The target is 8-oxo-dGTP diphosphatase from Spirochaetales.

Target sequence: MSKVSIACIALLNGKILVAHRNPTGQMGGRWEFPGGKVEPGETDKEAVVREIKEEFGITVVYVGKKIAETSFIHNEEKVLLHAYRIYVPHDGIEKKYTLTEHTEYNWIPVEDVAKLNFVDSDLLLYPKVKSYILEELKK

Starting minibinder: GEEEQEKIIKKLLPEIKKLLGKERFEEIYKVAKEKGLLNNVFGFTDLAIDYLNEEEAQKFLSIVKNVEAQ

Predicted structure:
Amino acid sequence: MSKVSIACIALLNGKILVAHRNPTGQMGGRWEFPGGKVEPGETDKEAVVREIKEEFGITVVYVGKKIAETSFIHNEEKVLLHAYRIYVPHDGIEKKYTLTEHTEYNWIPVEDVAKLNFVDSDLLLYPKVKSYILEELKK
Amino acid sequence: GEEEQEKIIKKLLPEIKKLLGKERFEEIYKVAKEKGLLNNVFGFTDLAIDYLNEEEAQKFLSIVKNVEAQ
Repeated sequence: MSKVSIACIALLNGKILVAHRNPTGQMGGRWEFPGGKVEPGETDKEAVVREIKEEFGITVVYVGKKIAETSFIHNEEKVLLHAYRIYVPHDGIEKKYTLTEHTEYNWIPVEDVAKLNFVDSDLLLYPKVKSYILEELKK
Repeated sequence: GEEEQEKIIKKLLPEIKKLLGKERFEEIYKVAKEKGLLNNVFGFTDLAIDYLNEEEAQKFLSIVKNVEAQ
């Protein structure tokens, strides 16, 4: 079975959540959409809830639909990457999250992803994520 | 099961109508009925969110959680 990772797209007040990885690891020191690996016996949506709680100390309000997907090769294995829209508590911009896996986070306009040194795999998602968010902002 | 989810949705409908007004409610309800989602709380919720902006979605989701807690 291919390995699966999830990426989470949270939107508050026209901005999306991005986080800066700790300096260790292959993509250390790069920005990313929050997320992580789906564990054995876990659904994608369960992984979303667990990862957001672990990484930011918050409880996801609702896990929405998969808005994008891609795949990439990591260590000669195919990895599936599934992006989910998520809903987090509305006071998230005022609240200071407790980080466990990242050095910092930011709420940014989706266009600003292109200005950051982003993890390569998340950049594969970005055209679809950007299109989705721009449509959400028109509602 | 489906009976429990149908009961939950029946409780949601008047609250959603109150939140969104008659026109928006009837549009969502019509599509939900056409797609067979009136006995599937997750499916109904996913559908409804597509018609809502961020503020409306937060209020709707709060209503869903409140009804489910009953």

All structures and binding effects described here are computed predictions, not measurements.

Round 1 makes L61P in helix 4 of the binder and comes out far behind the starting design in the prediction. L61 rests against target V61, Y62 and Y87, a hydrophobic patch on the target's strands, and with proline the binder can no longer be placed reliably. Proline has less reach than leucine and lacks the backbone NH that a helix uses for hydrogen bonding, so it probably harms both the packing and the helix.

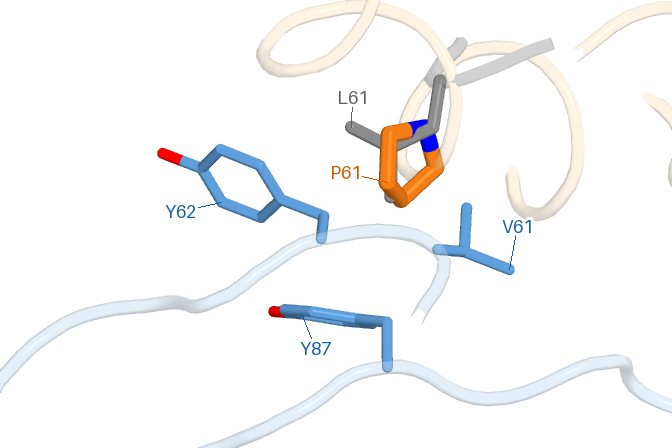
L61P beside target V61, Y62 and Y87, with the old side chain in gray, the new one in orange and target residues in blue. Each close-up shows one of several predicted models, with close polar atoms joined by dashes; some don't hold up in repeat predictions, and the text doesn't count them.

Round 2, I49M/E54I, scores far below the starting design. I49, in helix 3, lies against target Y62 and Y87, while E54, in helix 4, touches target L11 and L12 and hydrogen bonds to the backbone of N13. The variant has no dependable binding geometry. A flexible methionine may fit the tyrosines less well, and an isoleucine side chain cannot hydrogen bond, but the two effects cannot be separated here.

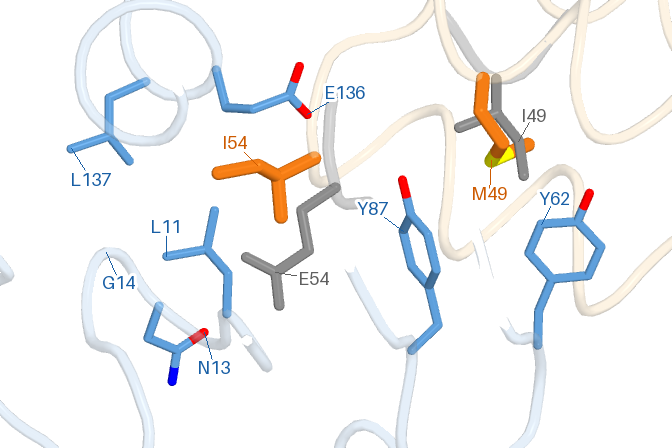
I49M/E54I, with target residues including L11, N13, Y62 and Y87.

In round 3, Q58Y is predicted to bind far more tightly than the start and becomes the best design so far. The glutamine, in helix 4, hydrogen bonds to the backbone of target V88 and touches H90. Tyrosine preserves these interactions and adds packing against target L12, Y87 and V88. Its ring seems to fill the space between the target's strands and the adjoining loop, while its hydroxyl can still serve as a polar partner.

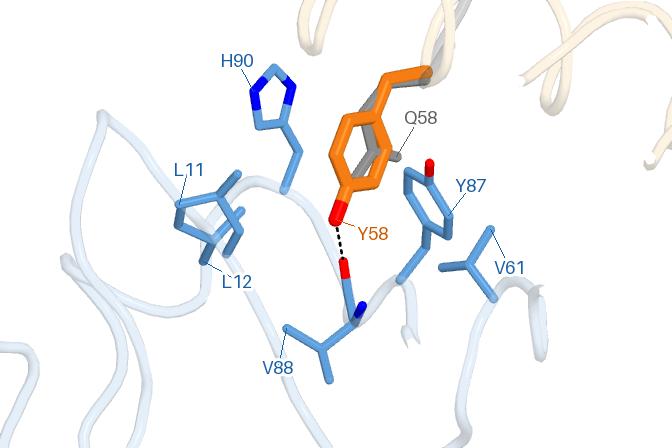
Q58Y among target L11, L12, V61, Y87, V88 and H90.

Round 4 adds N53D, which scores level with the Q58Y design and is not kept. This residue sits in the loop between binder helices 3 and 4, and both side chains lean on K139, the last residue of the target sequence. An acid might be expected to pair with that lysine, but no salt bridge appears.

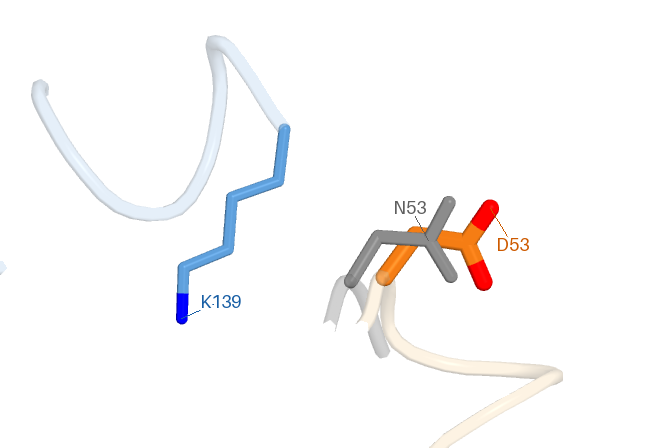
N53D next to target K139.

With Y58M/L61Y, round 5 falls far behind the best design so far in the prediction. The variant's position on the target is uncertain, so only the old contacts offer guidance. Methionine gives up the ring and hydroxyl that Y58 uses around target V88, and tyrosine may be too large for the space L61 occupies beside target Y62 and Y87. Either mutation, or both, could be responsible.

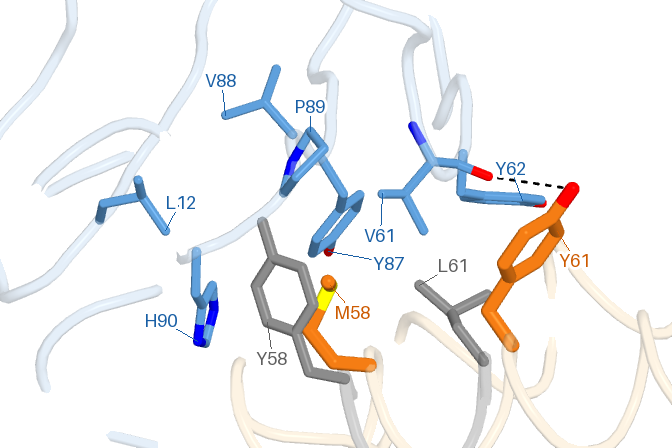
Y58M/L61Y, with target residues including L12, Y62, Y87, V88 and H90.

Round 6 tries L52Q, which leaves the prediction essentially unchanged and is dropped. This binder loop residue hydrogen bonds to target K139 through its backbone. Glutamine offers the same backbone and keeps the bond, which probably explains why the side chain matters little.

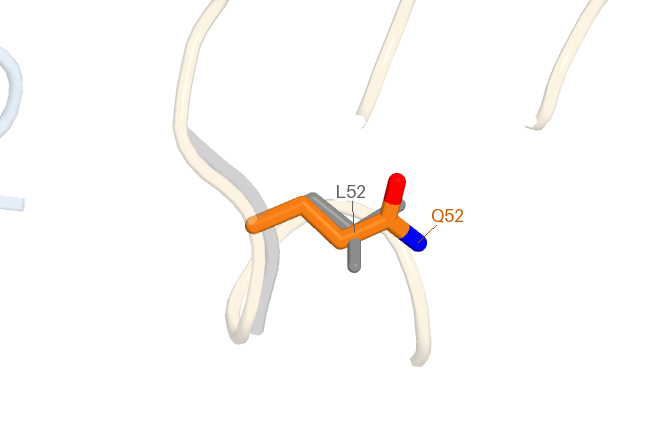
L52Q, with no target residue near enough to be drawn.

D46W, in round 7, is predicted to bind more weakly than the best design so far. From helix 3, D46 forms a salt bridge with target K45 and bonds to target Y62 through both side chain and backbone. Tryptophan retains the backbone bond and settles against target K65, as binder D50 now does too. The added packing apparently does not repay the lost polar interactions.

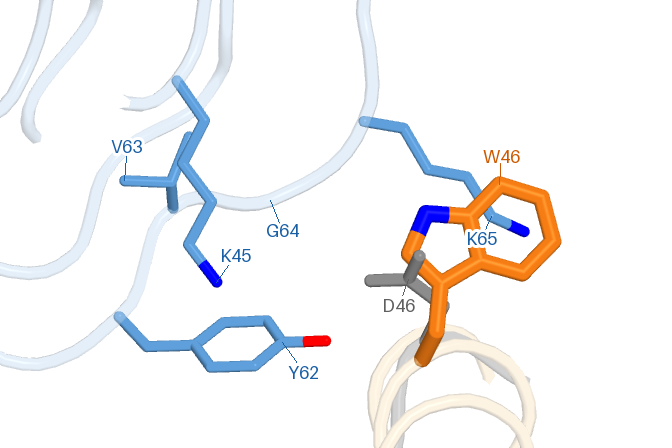
D46W near target K45, Y62, V63, G64 and K65.

Round 8 introduces F42Q, which comes out ahead in the prediction and is carried forward with Y58. The phenylalanine, in helix 3, simply lies against target K45 and Y62. Glutamine still touches Y62, hydrogen bonds to it through side chain and backbone, and also bonds to the backbone of target V63. This stretch of strand offers exposed polar groups, which an amide plausibly suits better than a nonpolar ring.

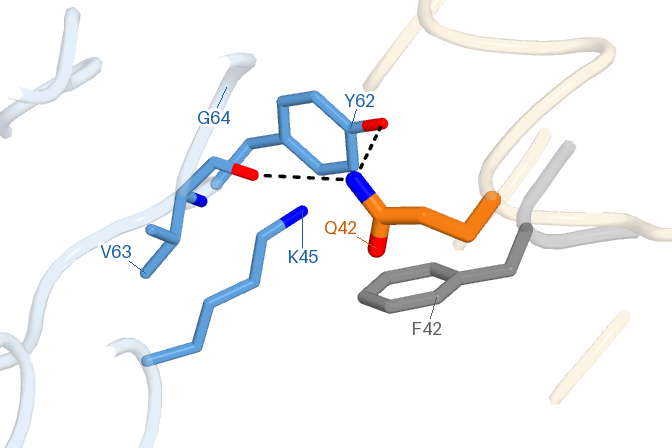
F42Q beside target K45, Y62, V63 and G64.

In round 9, K65A on the binder scores about the same as the best design so far, now F42Q/Q58Y, and is not retained. The lysine, in helix 4, only grazes target V60 and V61, and alanine makes no lasting contact. There seems to be little here to lose.

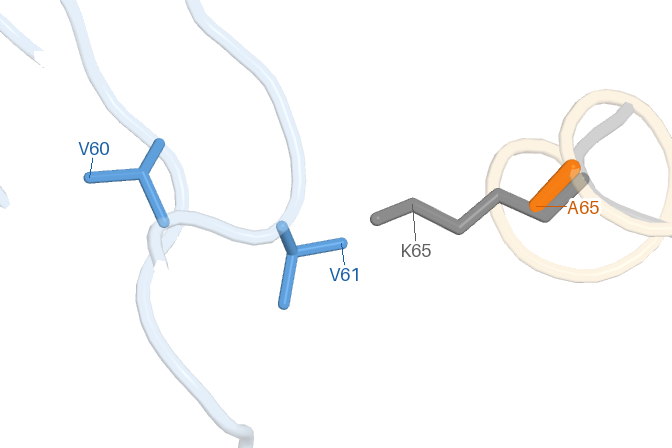
Binder K65A near target V60 and V61.

Round 10, T45F, scores below the best design so far. Threonine and phenylalanine both press on target Y62 from helix 3, so the contacts do not explain the loss. One possibility is that a large ring fits poorly where several binder side chains already surround that tyrosine.

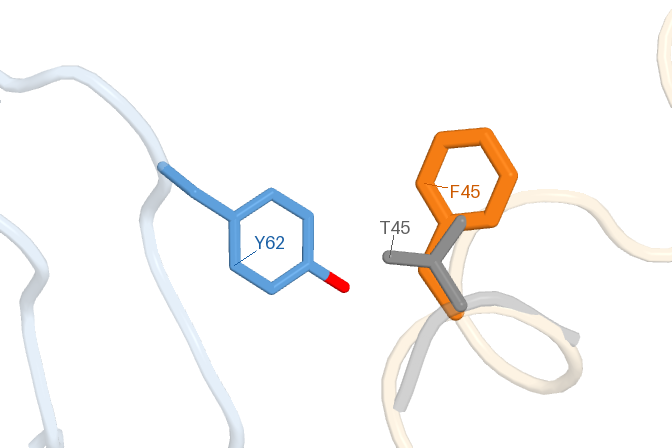
T45F against target Y62.

Predicted binding holds steady with E54L in round 11, and glutamate stays. In the best design so far, E54 touches target L12 and hydrogen bonds to target H90 and the backbone of N13. Leucine loses the bonds but packs against target L12 and Y87. Hydrophobic contact appears to compensate for polar contact at this mixed site.

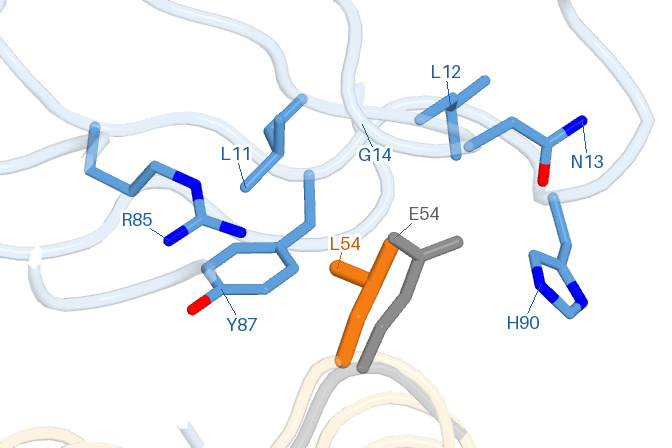
E54L, with target residues including L12, N13, Y87 and H90.

Round 12 combines D46Q/Y58S and is predicted to bind far more weakly. Q46 keeps a hydrogen bond to target Y62, and also touches target K65 and bonds to its backbone. S58 bonds to target H90 but loses the tyrosine's packing and its bond to the V88 backbone. Binder Q42 also loses its hold on target Y62. Removing the ring is a likely cost, although the pair does not isolate it.

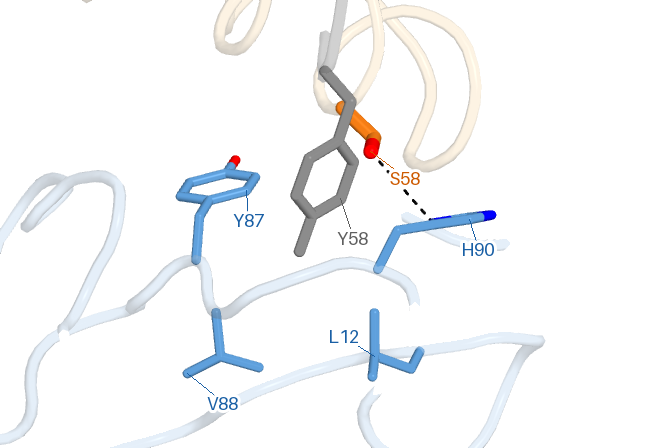
Y58S among target L12, Y87, V88 and H90.

Round 13 makes Y58H, which comes out behind in the prediction. Histidine still lies against target Y87 and H90, but no longer reaches L12 or V88. Elsewhere, binder A57 gains contact with target Y87, and E54 loses its bond to target H90. The smaller ring seems to do only part of tyrosine's job, being too short for the backbone hydrogen bond.

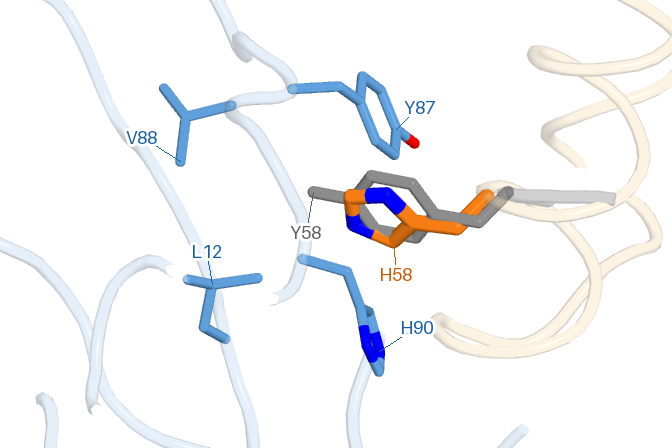
Y58H with target L12, Y87, V88 and H90.

D46L, in round 14, scores far below the best design so far. Leucine replaces the aspartate's hydrogen bond to target Y62 with packing against Y62 and G64. One helical turn away, the side chain of binder Q42 loses its contacts with target Y62 and V63. Taken with D46W, this suggests that position 46 needs a polar group for the tyrosine, and that hydrophobic bulk is no substitute.

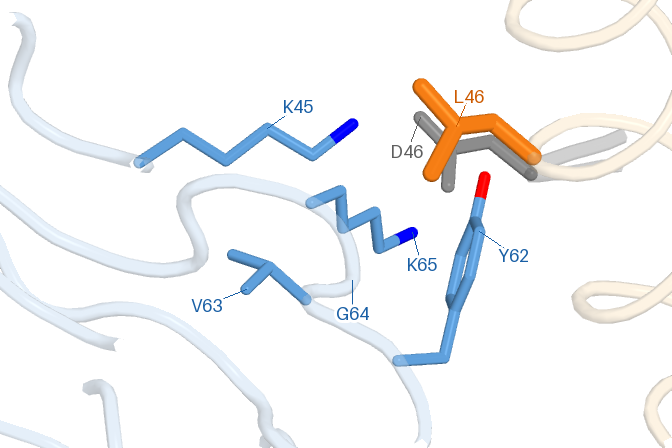
D46L beside target K45, Y62, V63, G64 and K65.

Round 15 pairs V31D/A57T and is predicted to bind more tightly, so both mutations join the best design so far. Position 31, in helix 2, has no persistent contact with the target before or after. In helix 4, A57 only brushes target Y87, whereas threonine packs against it, and binder E54 gains packing against target H90. The fuller fit at 57 is the visible explanation, but an indirect contribution from D31 cannot be excluded.

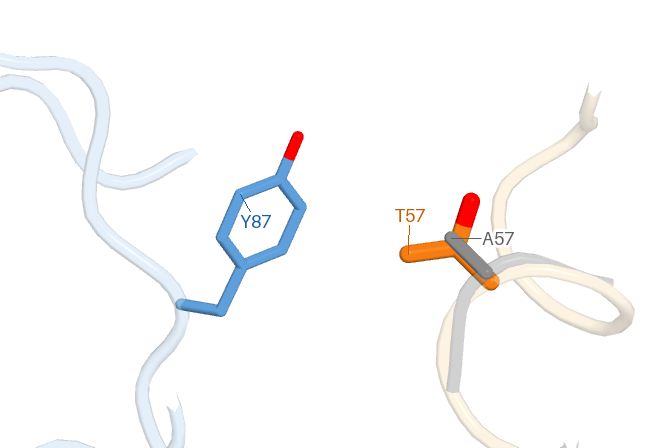
A57T next to target Y87.

In round 16, N39K/T45I comes out even in the prediction and is not adopted. Binder loop position 39 has no stable target contact with either residue, and isoleucine, β-branched like threonine, maintains the packing against target Y62. The side chain of binder Q42 loses its contacts with target Y62 and V63 at no evident net cost, so their loss alone is unlikely to explain D46L.

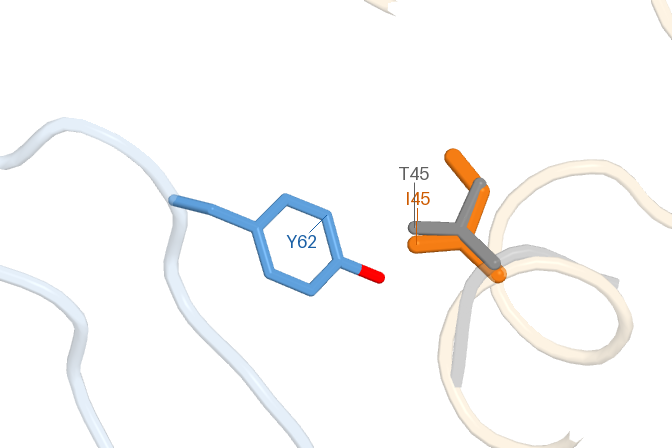
T45I against target Y62.

Round 17, I49L, scores on a par with the best design so far, which keeps isoleucine. Leucine covers the same target residues, Y62 and Y87, and its backbone still bonds to target K139, although binder Y58 loses contact with Y87. An aliphatic side chain of the same size appears to serve about equally well.

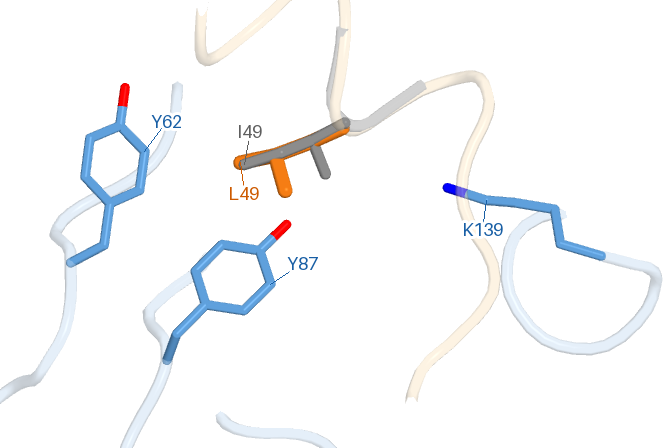
I49L with target Y62, Y87 and K139.

D46Y/T57F puts round 18 far behind in the prediction. D46 bonds to target Y62 and touches target K65, and T57 sits against target Y87, but with both replaced no trustworthy arrangement of the complex emerges. The result agrees with the other bulky replacements of D46. Phenylalanine may also crowd Y87, though its share is unknown.

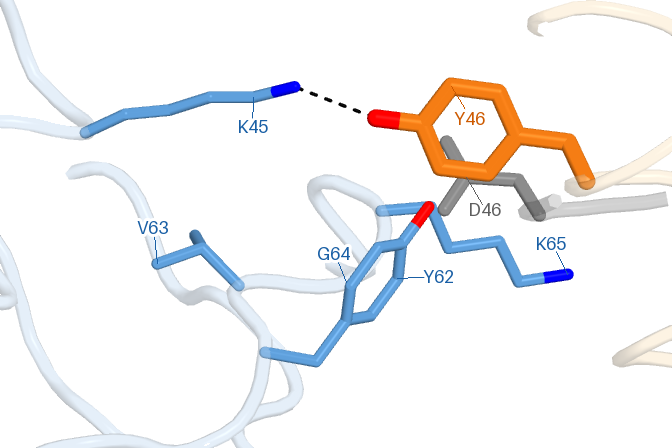
D46Y near target K45, Y62, V63, G64 and K65.

Round 19 restores the starting residue with Q42F and scores below the best design so far. Phenylalanine still touches target Y62, but the hydrogen bonds to Y62 and the V63 backbone disappear. This mirrors round 8 and supports a preference for the amide over the ring.

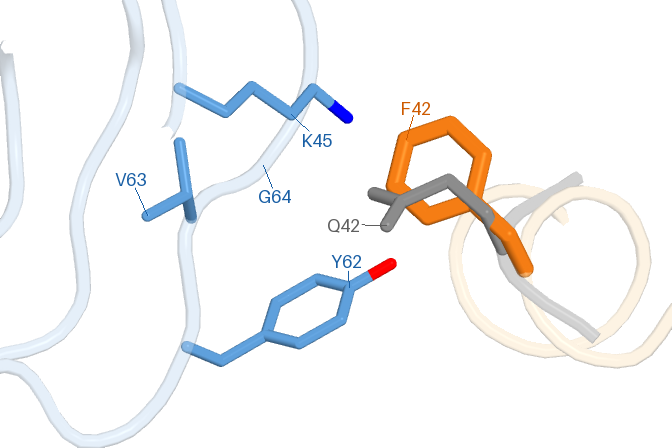
Q42F beside target K45, Y62, V63 and G64.

The best design overall is that of round 15, carrying V31D/F42Q/A57T/Q58Y. It is predicted to bind far more tightly than the start, and its interface is modelled with confidence.

Final sequence: GEEEQEKIIKKLLPEIKKLLGKERFEEIYKDAKEKGLLNNVQGFTDLAIDYLNEEETYKFLSIVKNVEAQ

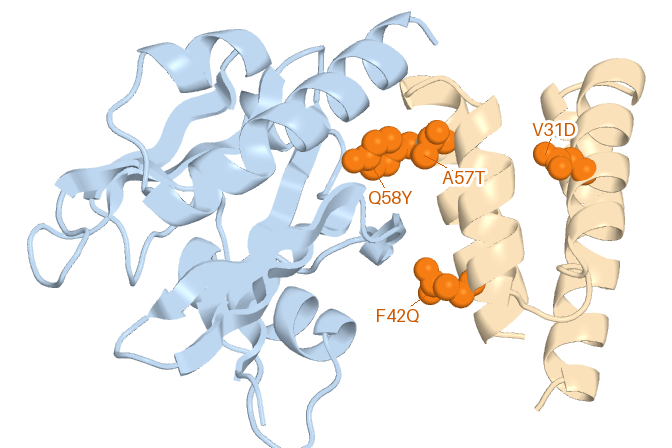
The whole final complex, with the target in pale blue, the binder in pale orange and the side chains of V31D/F42Q/A57T/Q58Y as orange spheres.

The predictions favor a binder that covers target Y62 and Y87 with moderately sized side chains from helices 3 and 4: threonine or isoleucine at 45, isoleucine or leucine at 49, and leucine at 61. Threonine at 57 fits this pattern, though its gain is seen only together with D31. The largest predicted gain comes from tyrosine at 58, which spans target L12, Y87 and H90 and bonds to the V88 backbone. Along the target strand from Y62 to K65, polar residues are preferred, with glutamine at binder position 42 and aspartate at 46.

Binder positions 52, 53 and 65 tolerate the replacements tried, and 54 accepts glutamate or leucine. The predictions argue against phenylalanine at 42 or 45, hydrophobic bulk at 46, a smaller residue in place of Y58, and proline at 61. Aromatic residues at 57 and 61 are also suspect, though they are tested only alongside other mutations.